Client: What is the target, and which part of it does the binder face?

Consultant: It is Prp, the ribosomal processing cysteine protease from Bacteria, which trims the front end of a ribosomal protein.

Target sequence: MITIDFRELTDNNFCLKIEGHSKSAIKGEDIVCAGVSALAQTLVSGCEAELNAEVSGKLESGLCDIKISANKENFEKLQAVCSVFKFGFRKLAEAYPKHIKLN

The site combines a helix end carrying Glu48, Ala49 and Glu50 with nearby strands and loops. Acidic Glu54 and Glu60 sit near basic Lys58 and Lys67, with polar Asn52, flexible Gly57 and greasy Val55, Leu59 and Ile66 among them.

Client: And the starting binder?

Consultant: An antibody Fv, with a heavy chain (HC) and a light chain (LC). Numbering runs sequentially along each chain as shown, not by an antibody scheme.

Starting design, VH and VL: VH: QVQLVESGGGVVQPGRSLRLSCAASGFTLSDYNMHWVRQAPGKGLEWVAIIKRYKDYKYYADSVKGRFTISRDNSKNTLHLQMNSLRAEDTAIYYCARQMGGFGSEIFSNALAVWGQGTTVTVSS VL: QSVLTQPPSVSEAPRQRVTISCSGSSSDSGLDEINWYQQFPGKAPKLLIYYNNERASGVSDRFSGSKSGTSASLAISGLQSEDEAYYYCAAWDTSRRRYVFGGGTKLTVL

Backbone model:
């Protein structure tokens, strides 16, 4: 079971926390972990590269605990990007409810 | 195998300029946030400047803002610090440092994981 | 401006445990990551601890870090004479886009 928690903090920071992993007896069926990883990596690196966001935390196998923030000039852009990615995580959780839970 | 080597230090009079270089080997310099950090004789570490890996955003300590310029030449894999209007208080060993991370990193840390051995700048009248 | 305060010196006997404190001001409550560096005289600094409690590659497990709120600590257990050095905490101030070092702590092994 992969648990995803993606929320706005009180100081206009966003926190992404992903715990657990989907263990598959067949490595090629790890499509769930690949989808979650692709969204997480794109969000983090894209915000840094395109919004000059400050990113801190860890993105490891079985654990993602990331904080993302932007300056005031980019707050609304960061919010929009994060809403799109939260939609993506929600759709993955809907598609794989036995493997992904979005809080 | 990963190495940073600073050069360009020397003795100069106040008001003059110096350009420091930091040659990087074993990694692609443009993949990392890079820093300059200095240490005056008998004193602690003082952060000087950063150049960020994306779009070369640059930030400076207040003590050097307007006088120093951080830059890099990706074709030569070299970081630079142009130091203008030098003052006695700029006398220090200057280190270049590579921030943790880089493309594909699993940890987004602001720690300075790789350091050169430093180059000495002496500003005296 | 962000300030990280360290004691100027600490000392302890061999094989004992010592801690070095690093305190931010209350206005710096957004400092999420504290890093620790070791520096021997005449040498470049070396990363010991990153992200509060992660040991850098090759660093002995005698070194450990912790953070609570705006306060952080570096602990050295089984103290040895070769641990005698200067120790700096540091953090990136995300709002001001600047890196900040503490004033440094000289560790003496008695």
């Amino acid at each position: 079971m992969i648990t995803i928690d993606f929320r706005e903090l009180t100081d206009n920071n966003f926190c992404l926390k992903i715990e657990g992993h989907s263990k598959s007896a067949i490595k090629g069926e790890d499509i769930v972990c690949a989808g979650v990883s692709a969204l997480a990596q794109t969000l983090v690196s894209g915000c840094e590269a395109e919004l000059n966001a400050e990113v801190s935390g860890k993105l490891e196998s079985g654990l993602c605990d990331i904080k993302i923030s932007a300056n005031k000039e980019n707050f609304e852009k960061l919010q929009a990007v994060c809403s799109v990615f939260k939609f993506g995580f929600r759709k993955l959780a809907e598609a794989y409810p036995k493997h992904i839970k979005l809080n | 195998q990963v190495q940073l080597v600073e050069s360009g230090g020397g003795v100069v009079q106040p008001g003059r300029s110096l350009r420091l270089s930091c040659a990087a080997s074993g990694f692609t310099l443009s993949d990392y946030n890079m820093h300059w950090v200095r240490q005056a004789p008998g004193k602690g570490l003082e952060w000087v400047a950063i150049i960020k890996r994306y779009k070369d955003y640059k930030y400076y300590a207040d003590s050097v803002k307007g006088r120093f310029t951080i830059s890099r030449d990706n074709s030569k894999n070299t970081l630079h610090l142009q130091m203008n209007s030098l003052r006695a208080e700029d006398t220090a060993i200057y280190y270049c440092a590579r921030q943790m991370g880089g493309f594909g990193s699993e940890i987004f840390s602001n720690a300075l994981a790789v350091w050169g051995q430093g180059t000495t700048v002496t500003v005296s009248s | 401006q962000s300030v990280l305060t360290q004691p100027p010196s600490v000392s302890e006997a061999p094989r004992q445990r010592v801690t070095i404190s690093c305190s931010g001001s209350s206005s710096d409550s957004g400092l999420d990551e504290i890093n620790w560096y070791q520096q021997f005289p005449g040498k470049a600094p070396k990363l010991l601890i990153y992200y509060n409690n992660e040991r850098a590659s090759g660093v002995s497990d005698r070194f450990s870090g912790s953070k609570s709120g705006t306060s952080a600590s570096l602990a050295i257990s089984g103290l040895q004479s070769e641990d005698e050095a200067y120790y700096y905490c540091a953090a990136w101030d995300t709002s001001r886009r600047r890196y900040v070092f503490g004033g440094g702590t000289k560790l003496t092994v008695l």

HC Lys52, Arg53 and Lys55 pair with target Glu54, Glu48 and Glu50, while HC Phe108 reaches the greasy patch. I tag binder residues HC or LC; the others are the target's. Every structure and every effect on binding here comes from a prediction model's scoring of the interface, not from measurement.

Client: Take HC S105G + E106K first. What do the old residues do?

Consultant: HC Ser105 has no steady target contact, and HC Glu106 hydrogen-bonds through its backbone to the backbone of Leu59. The candidate comes out level with the baseline in the prediction, so the baseline stays as it is. HC Lys106 keeps that backbone bond and HC Gly105 only grazes Leu59. Probably little changes because the bond at 106 doesn't depend on the side chain.

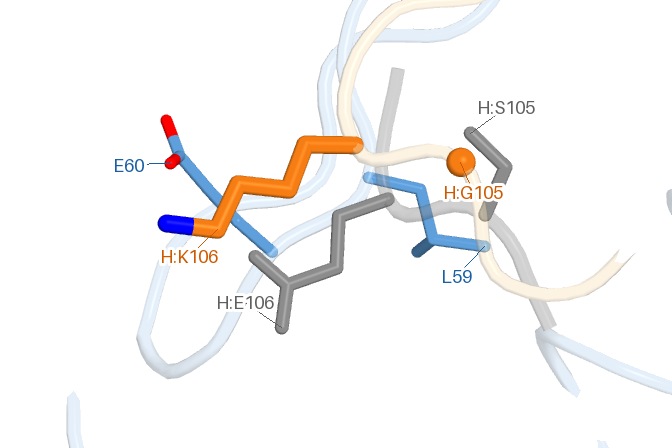
HC E106K and S105G near target Leu59 and Glu60, with old side chains in gray, new ones in orange and target residues in blue. Only one of the repeated predictions is pictured each time, with dashes for its possible hydrogen bonds; the discussion ignores those that don't recur across predictions.

Client: What about HC S105G alone, removing a side chain that touches nothing steadily?

Consultant: Again there is no real difference in the prediction, and the baseline is kept. HC Gly105 lightly touches Leu59 and Glu60. The old side chain offers little to lose, which likely explains the tie.

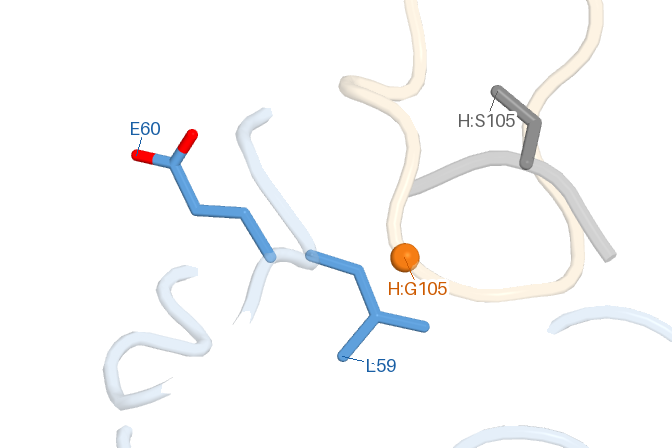
HC S105G near target Leu59 and Glu60, with the old binder laid onto the new pose.

Client: Next, HC Y54H + F108W. Both positions look busy.

Consultant: They are. HC Tyr54 lies against Glu48 and Ala49; HC Phe108 packs against Val44, Val55, Leu59 and Ile66, and its backbone bonds to that of Gly57. Even so, the candidate finishes about even with the baseline, which doesn't change. HC His54 keeps its neighbors, while HC Trp108 keeps the packing on Val44, Val55 and Leu59 but loses Ile66 and the backbone bond. One ring replaces another at both positions, which may be why the prediction barely moves.

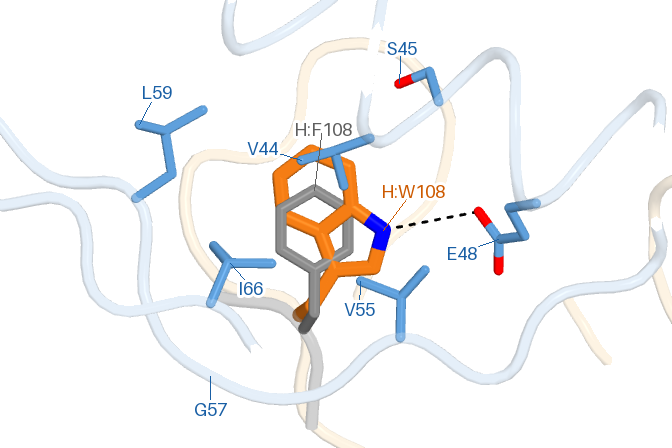
HC F108W among target Val44, Ser45, Glu48, Val55, Gly57, Leu59 and Ile66.

Client: And HC E106Y + F108G, which removes that ring altogether?

Consultant: The old contacts are the ones just described: the backbone bond to Leu59 at 106, the greasy packing at 108. This candidate also comes out level, and nothing is carried forward. HC Tyr106 now packs on Leu59, while HC Gly108 keeps only the backbone bond to Gly57. The new ring may make up for the lost one, but the pair can't be separated here.

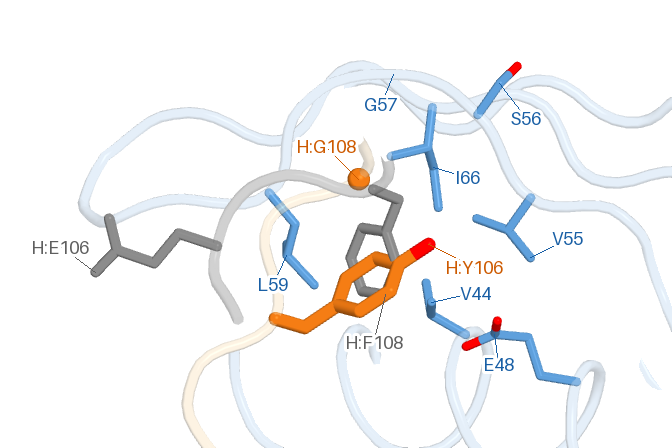
HC F108G and E106Y among target Val44, Glu48, Val55, Ser56, Gly57, Leu59 and Ile66.

Client: Now HC Y57V + I107R. What do Tyr and Ile touch?

Consultant: HC Tyr57 packs on Asn52 and HC Ile107 on Lys58. The candidate comes out ahead in the prediction, so both mutations join the baseline. HC Val57 still meets Asn52. HC Arg107 forms a salt bridge with Glu60, though it also sits close to Lys58, a like charge. LC Glu33 gains a hydrogen bond to Ser56, while LC Tyr51 loses its bond to the backbone of Gly57. The new charge pair is a plausible contributor, but this candidate alone can't say which mutation matters.

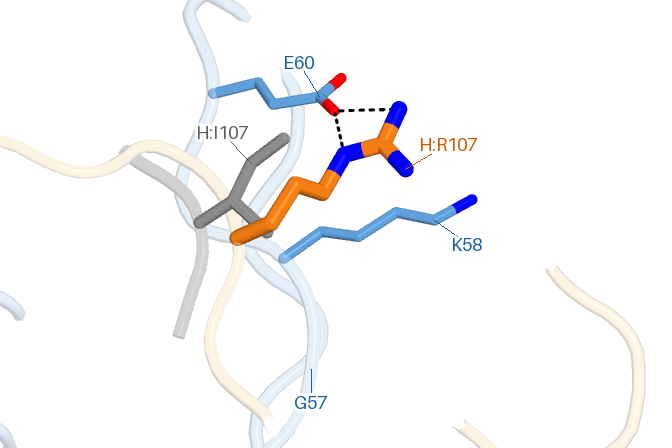
HC I107R near target Gly57, Lys58 and Glu60.

Client: With those two in place, how does LC R97W do?

Consultant: In this baseline LC Arg97 makes a salt bridge with Glu73. Replacing it puts the candidate ahead in the prediction, and LC Trp97 is carried forward. The Trp packs on Asn71, and HC Lys52 now also packs on Asn52. A broad aromatic surface seems to suit this spot better than a single charge pair.

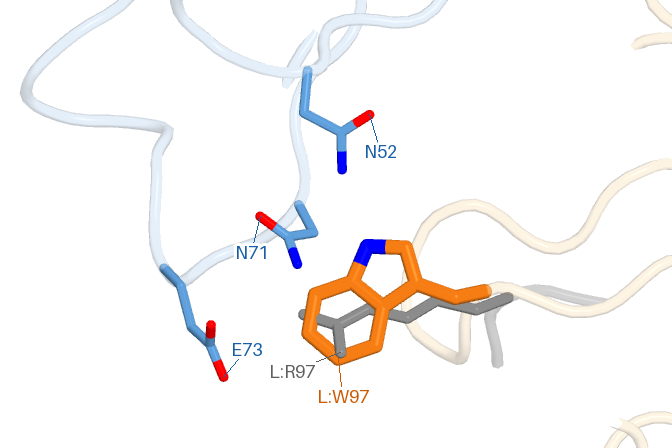
LC R97W near target Asn52, Asn71 and Glu73.

Client: Would HC S105G behave the same on the new baseline?

Consultant: HC Ser105 now grazes Leu59, and so does the Gly. Yet this candidate falls far behind in the prediction, and Ser stays. Elsewhere, HC Glu106 stops packing on Glu60 and LC Glu33 loses its bond to Ser56, while HC Phe108 gains contact with Val44 and Ile66. Those mixed shifts don't explain so large a drop. Glycine's extra flexibility in the loop is one possible cause.

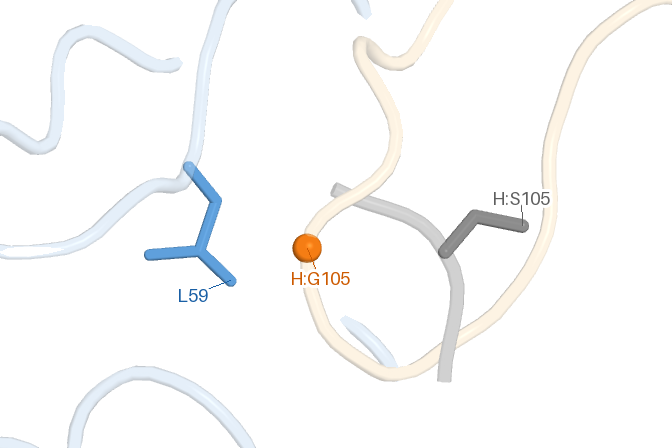
HC S105G near target Leu59, with the old binder laid onto the new pose.

Client: What if HC V57Y restores the original Tyr?

Consultant: HC Val57 only brushes Asn52, so there is room to gain contact. Still, the candidate comes out behind in the prediction, and Val remains. HC Tyr57 does pack on Asn52, but LC Glu33 loses its salt bridge with Lys67 and LC Trp92 its hydrogen bond to Glu54. The bulkier side chain may disturb better contacts nearby. Since this mutation is tested alone, it does favor Val over Tyr on this baseline.

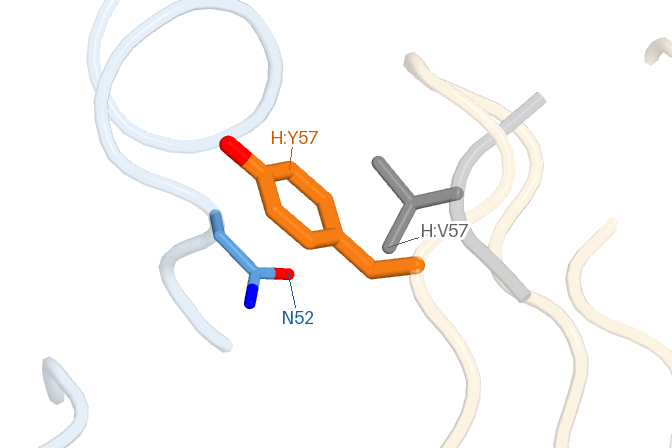
HC V57Y near target Asn52.

Client: LC Y51Q would swap a ring for a polar side chain. What is at stake?

Consultant: LC Tyr51 lightly touches Ser56, Gly57 and Lys67. The Gln candidate lands behind the baseline in the prediction, so Tyr is kept. That is surprising on contacts alone, because LC Gln51 packs on Gly57 and its side chain bonds to the Gly57 backbone. Losing the aromatic surface may cost more than that bond returns, though the contacts don't settle it.

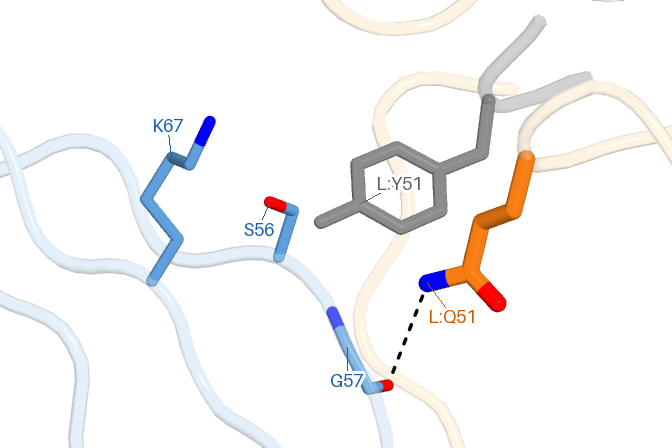
LC Y51Q near target Ser56, Gly57 and Lys67.

Client: HC F108W again, this time by itself?

Consultant: In this baseline HC Phe108 packs on Val55, Ser56 and Leu59 and keeps its backbone bond to Gly57. With Trp the candidate comes out far behind in the prediction, and Phe stays. HC Trp108 touches Val55, Ser56 and Gly57 but loses Leu59 and the backbone bond, and HC Arg107 no longer packs on Lys58. The larger ring probably fits this arrangement poorly.

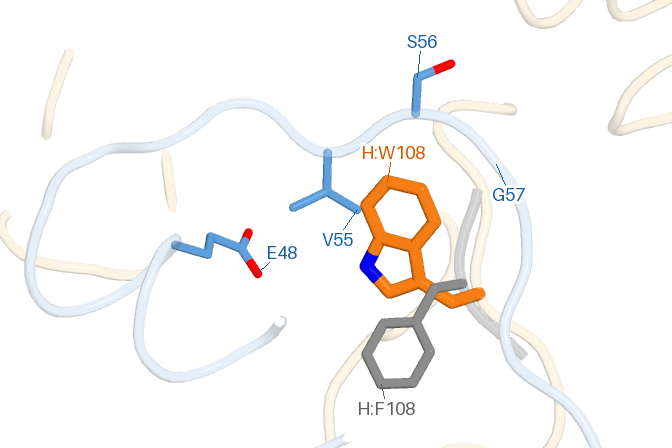
HC F108W near target Glu48, Val55, Ser56 and Gly57, with the old binder laid onto the new pose.

Client: How about HC E106K + F108G?

Consultant: HC Glu106 has its backbone bond to Leu59 and packs on Glu60, a like charge; HC Phe108 fills the greasy patch. The candidate trails the baseline in the prediction and neither mutation is kept. HC Lys106 holds both of its contacts, and its charge now suits Glu60, whereas HC Gly108 keeps only the backbone bond to Gly57. The missing ring is the likelier cost, but the two mutations arrive together.

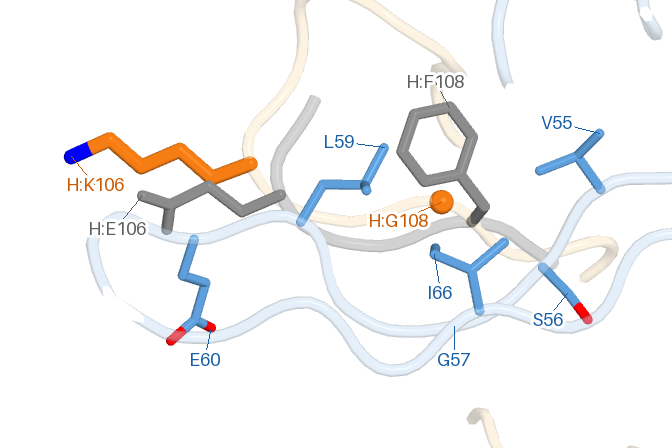
HC E106K and F108G among target Val55, Ser56, Gly57, Leu59, Glu60 and Ile66.

Client: Then LC T94I, beside the new Trp?

Consultant: LC Thr94 packs on Glu54 and Asn71. With Ile the candidate comes out ahead in the prediction, so the mutation joins the baseline. LC Ile94 still covers those two and adds Ser69 and Ala70, and its backbone hydrogen-bonds to Asn71. A larger, greasier side chain likely covers more of this surface.

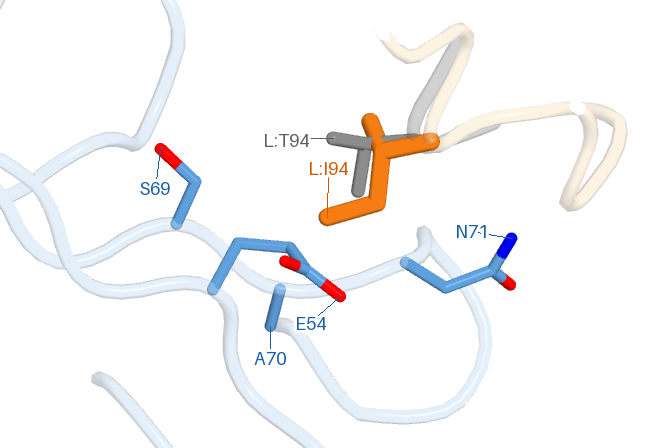
LC T94I near target Glu54, Ser69, Ala70 and Asn71.

Client: Can HC F108G be judged alone now?

Consultant: Yes. HC Phe108 still packs on Val55, Ser56 and Leu59. Taking the ring away leaves the candidate behind in the prediction, and Phe stays. HC Gly108 retains the backbone bond to Gly57 but no packing, and HC Glu106 loses its contact with Glu60. The bond evidently can't stand in for the lost greasy surface.

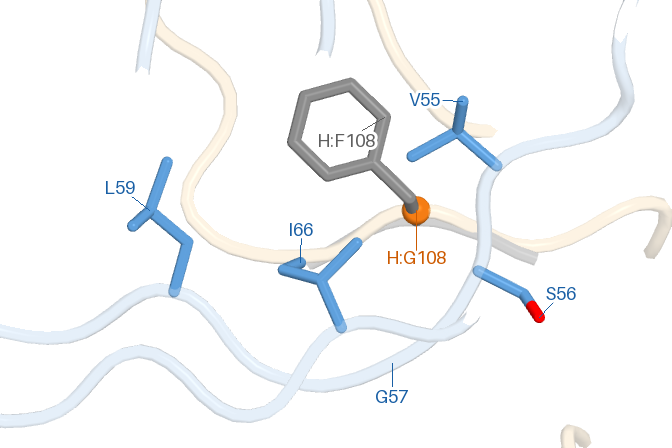
HC F108G among target Val55, Ser56, Gly57, Leu59 and Ile66.

Client: The helix end is acidic. Does HC Y54K + Y59K exploit that?

Consultant: HC Tyr54 packs on Glu48 and Ala49, and HC Tyr59 hydrogen-bonds to Asn52. The Lys pair falls far behind in the prediction, so both Tyr residues remain. HC Lys54 merely skims Ala49 and Glu50, HC Lys59 finds no steady partner, and HC Lys52 loses its own bond to Asn52. Extra positive charge apparently doesn't repay the lost ring contacts, though the share of each mutation is unknown.

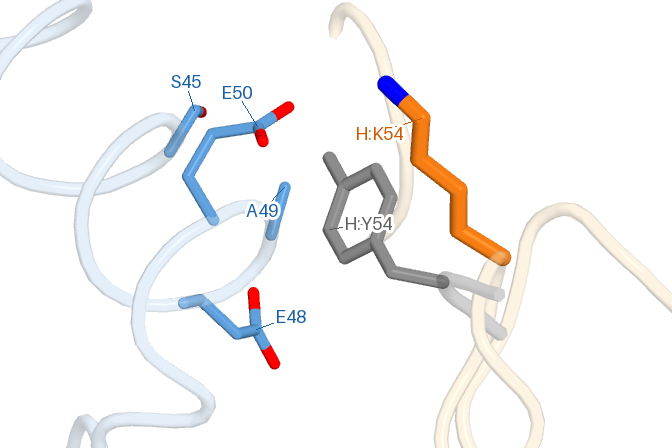
HC Y54K near target Ser45, Glu48, Ala49 and Glu50.

Client: And HC R107V, giving up the Arg?

Consultant: HC Arg107 packs on Lys58 and pairs with Glu60. Without it, the candidate is on a par with the baseline in the prediction, and Arg stays by default. HC Val107 only grazes Gly57. The attraction to Glu60 may be largely offset by the like charge of Lys58.

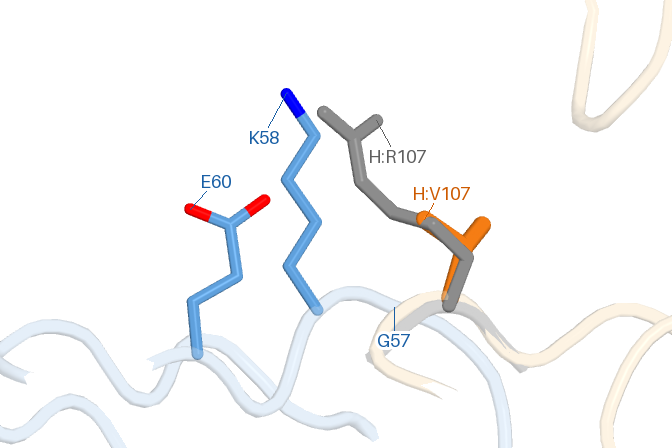
HC R107V near target Gly57, Lys58 and Glu60.

Client: So which design is best overall?

Consultant: The baseline with HC Y57V + I107R and LC R97W + T94I. It comes out far ahead of the starting design in the prediction; whether it really binds is unknown.

Best design, VH and VL: VH: QVQLVESGGGVVQPGRSLRLSCAASGFTLSDYNMHWVRQAPGKGLEWVAIIKRYKDVKYYADSVKGRFTISRDNSKNTLHLQMNSLRAEDTAIYYCARQMGGFGSERFSNALAVWGQGTTVTVSS VL: QSVLTQPPSVSEAPRQRVTISCSGSSSDSGLDEINWYQQFPGKAPKLLIYYNNERASGVSDRFSGSKSGTSASLAISGLQSEDEAYYYCAAWDISRWRYVFGGGTKLTVL

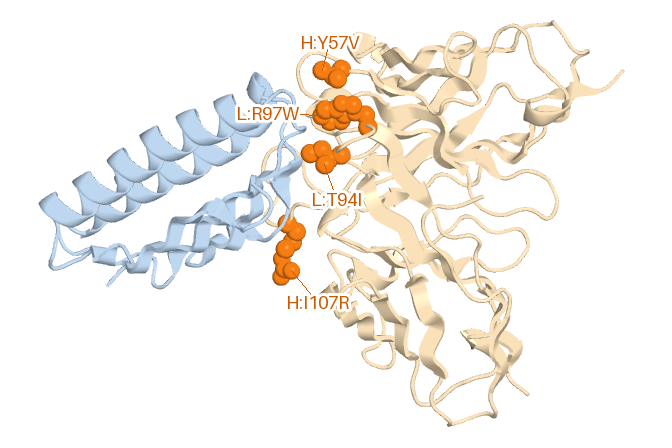
The whole complex, with the target in pale blue, the binder in pale orange and the side chains that differ from the start as orange spheres.

Client: What does this target want from a binder?

Consultant: The predictions favor a greasy aromatic at HC 108, over Val55 and Leu59. Phe beats Gly and Trp when each is tested alone on an improved baseline, although paired changes on the starting design come out level.

At LC 94 and LC 97, facing Glu54 and the stretch from Ser69 to Asn71, they favor Ile over Thr and Trp over Arg. Keep Tyr at LC 51: a Gln that gains a hydrogen bond still falls behind. At HC 57, compact Val does better than Tyr despite touching less.

Around the acidic helix end, keep HC Tyr54 and Tyr59 rather than making both Lys. His at 54 is tolerated only in a paired test. HC Lys52, Arg53 and Lys55 already supply modelled salt bridges there, but they are never varied, so their worth is untested.

HC 107 tolerates Arg or Val, so its salt bridge is no proven asset. HC 106 appears to work mainly through its backbone, though its side chain is never tested alone. Keep Ser at HC 105, since Gly is harmless at the start but costly later.

Above all, avoid trading well-packed surface for a lone charge or hydrogen bond, and recheck old mutations whenever the baseline changes.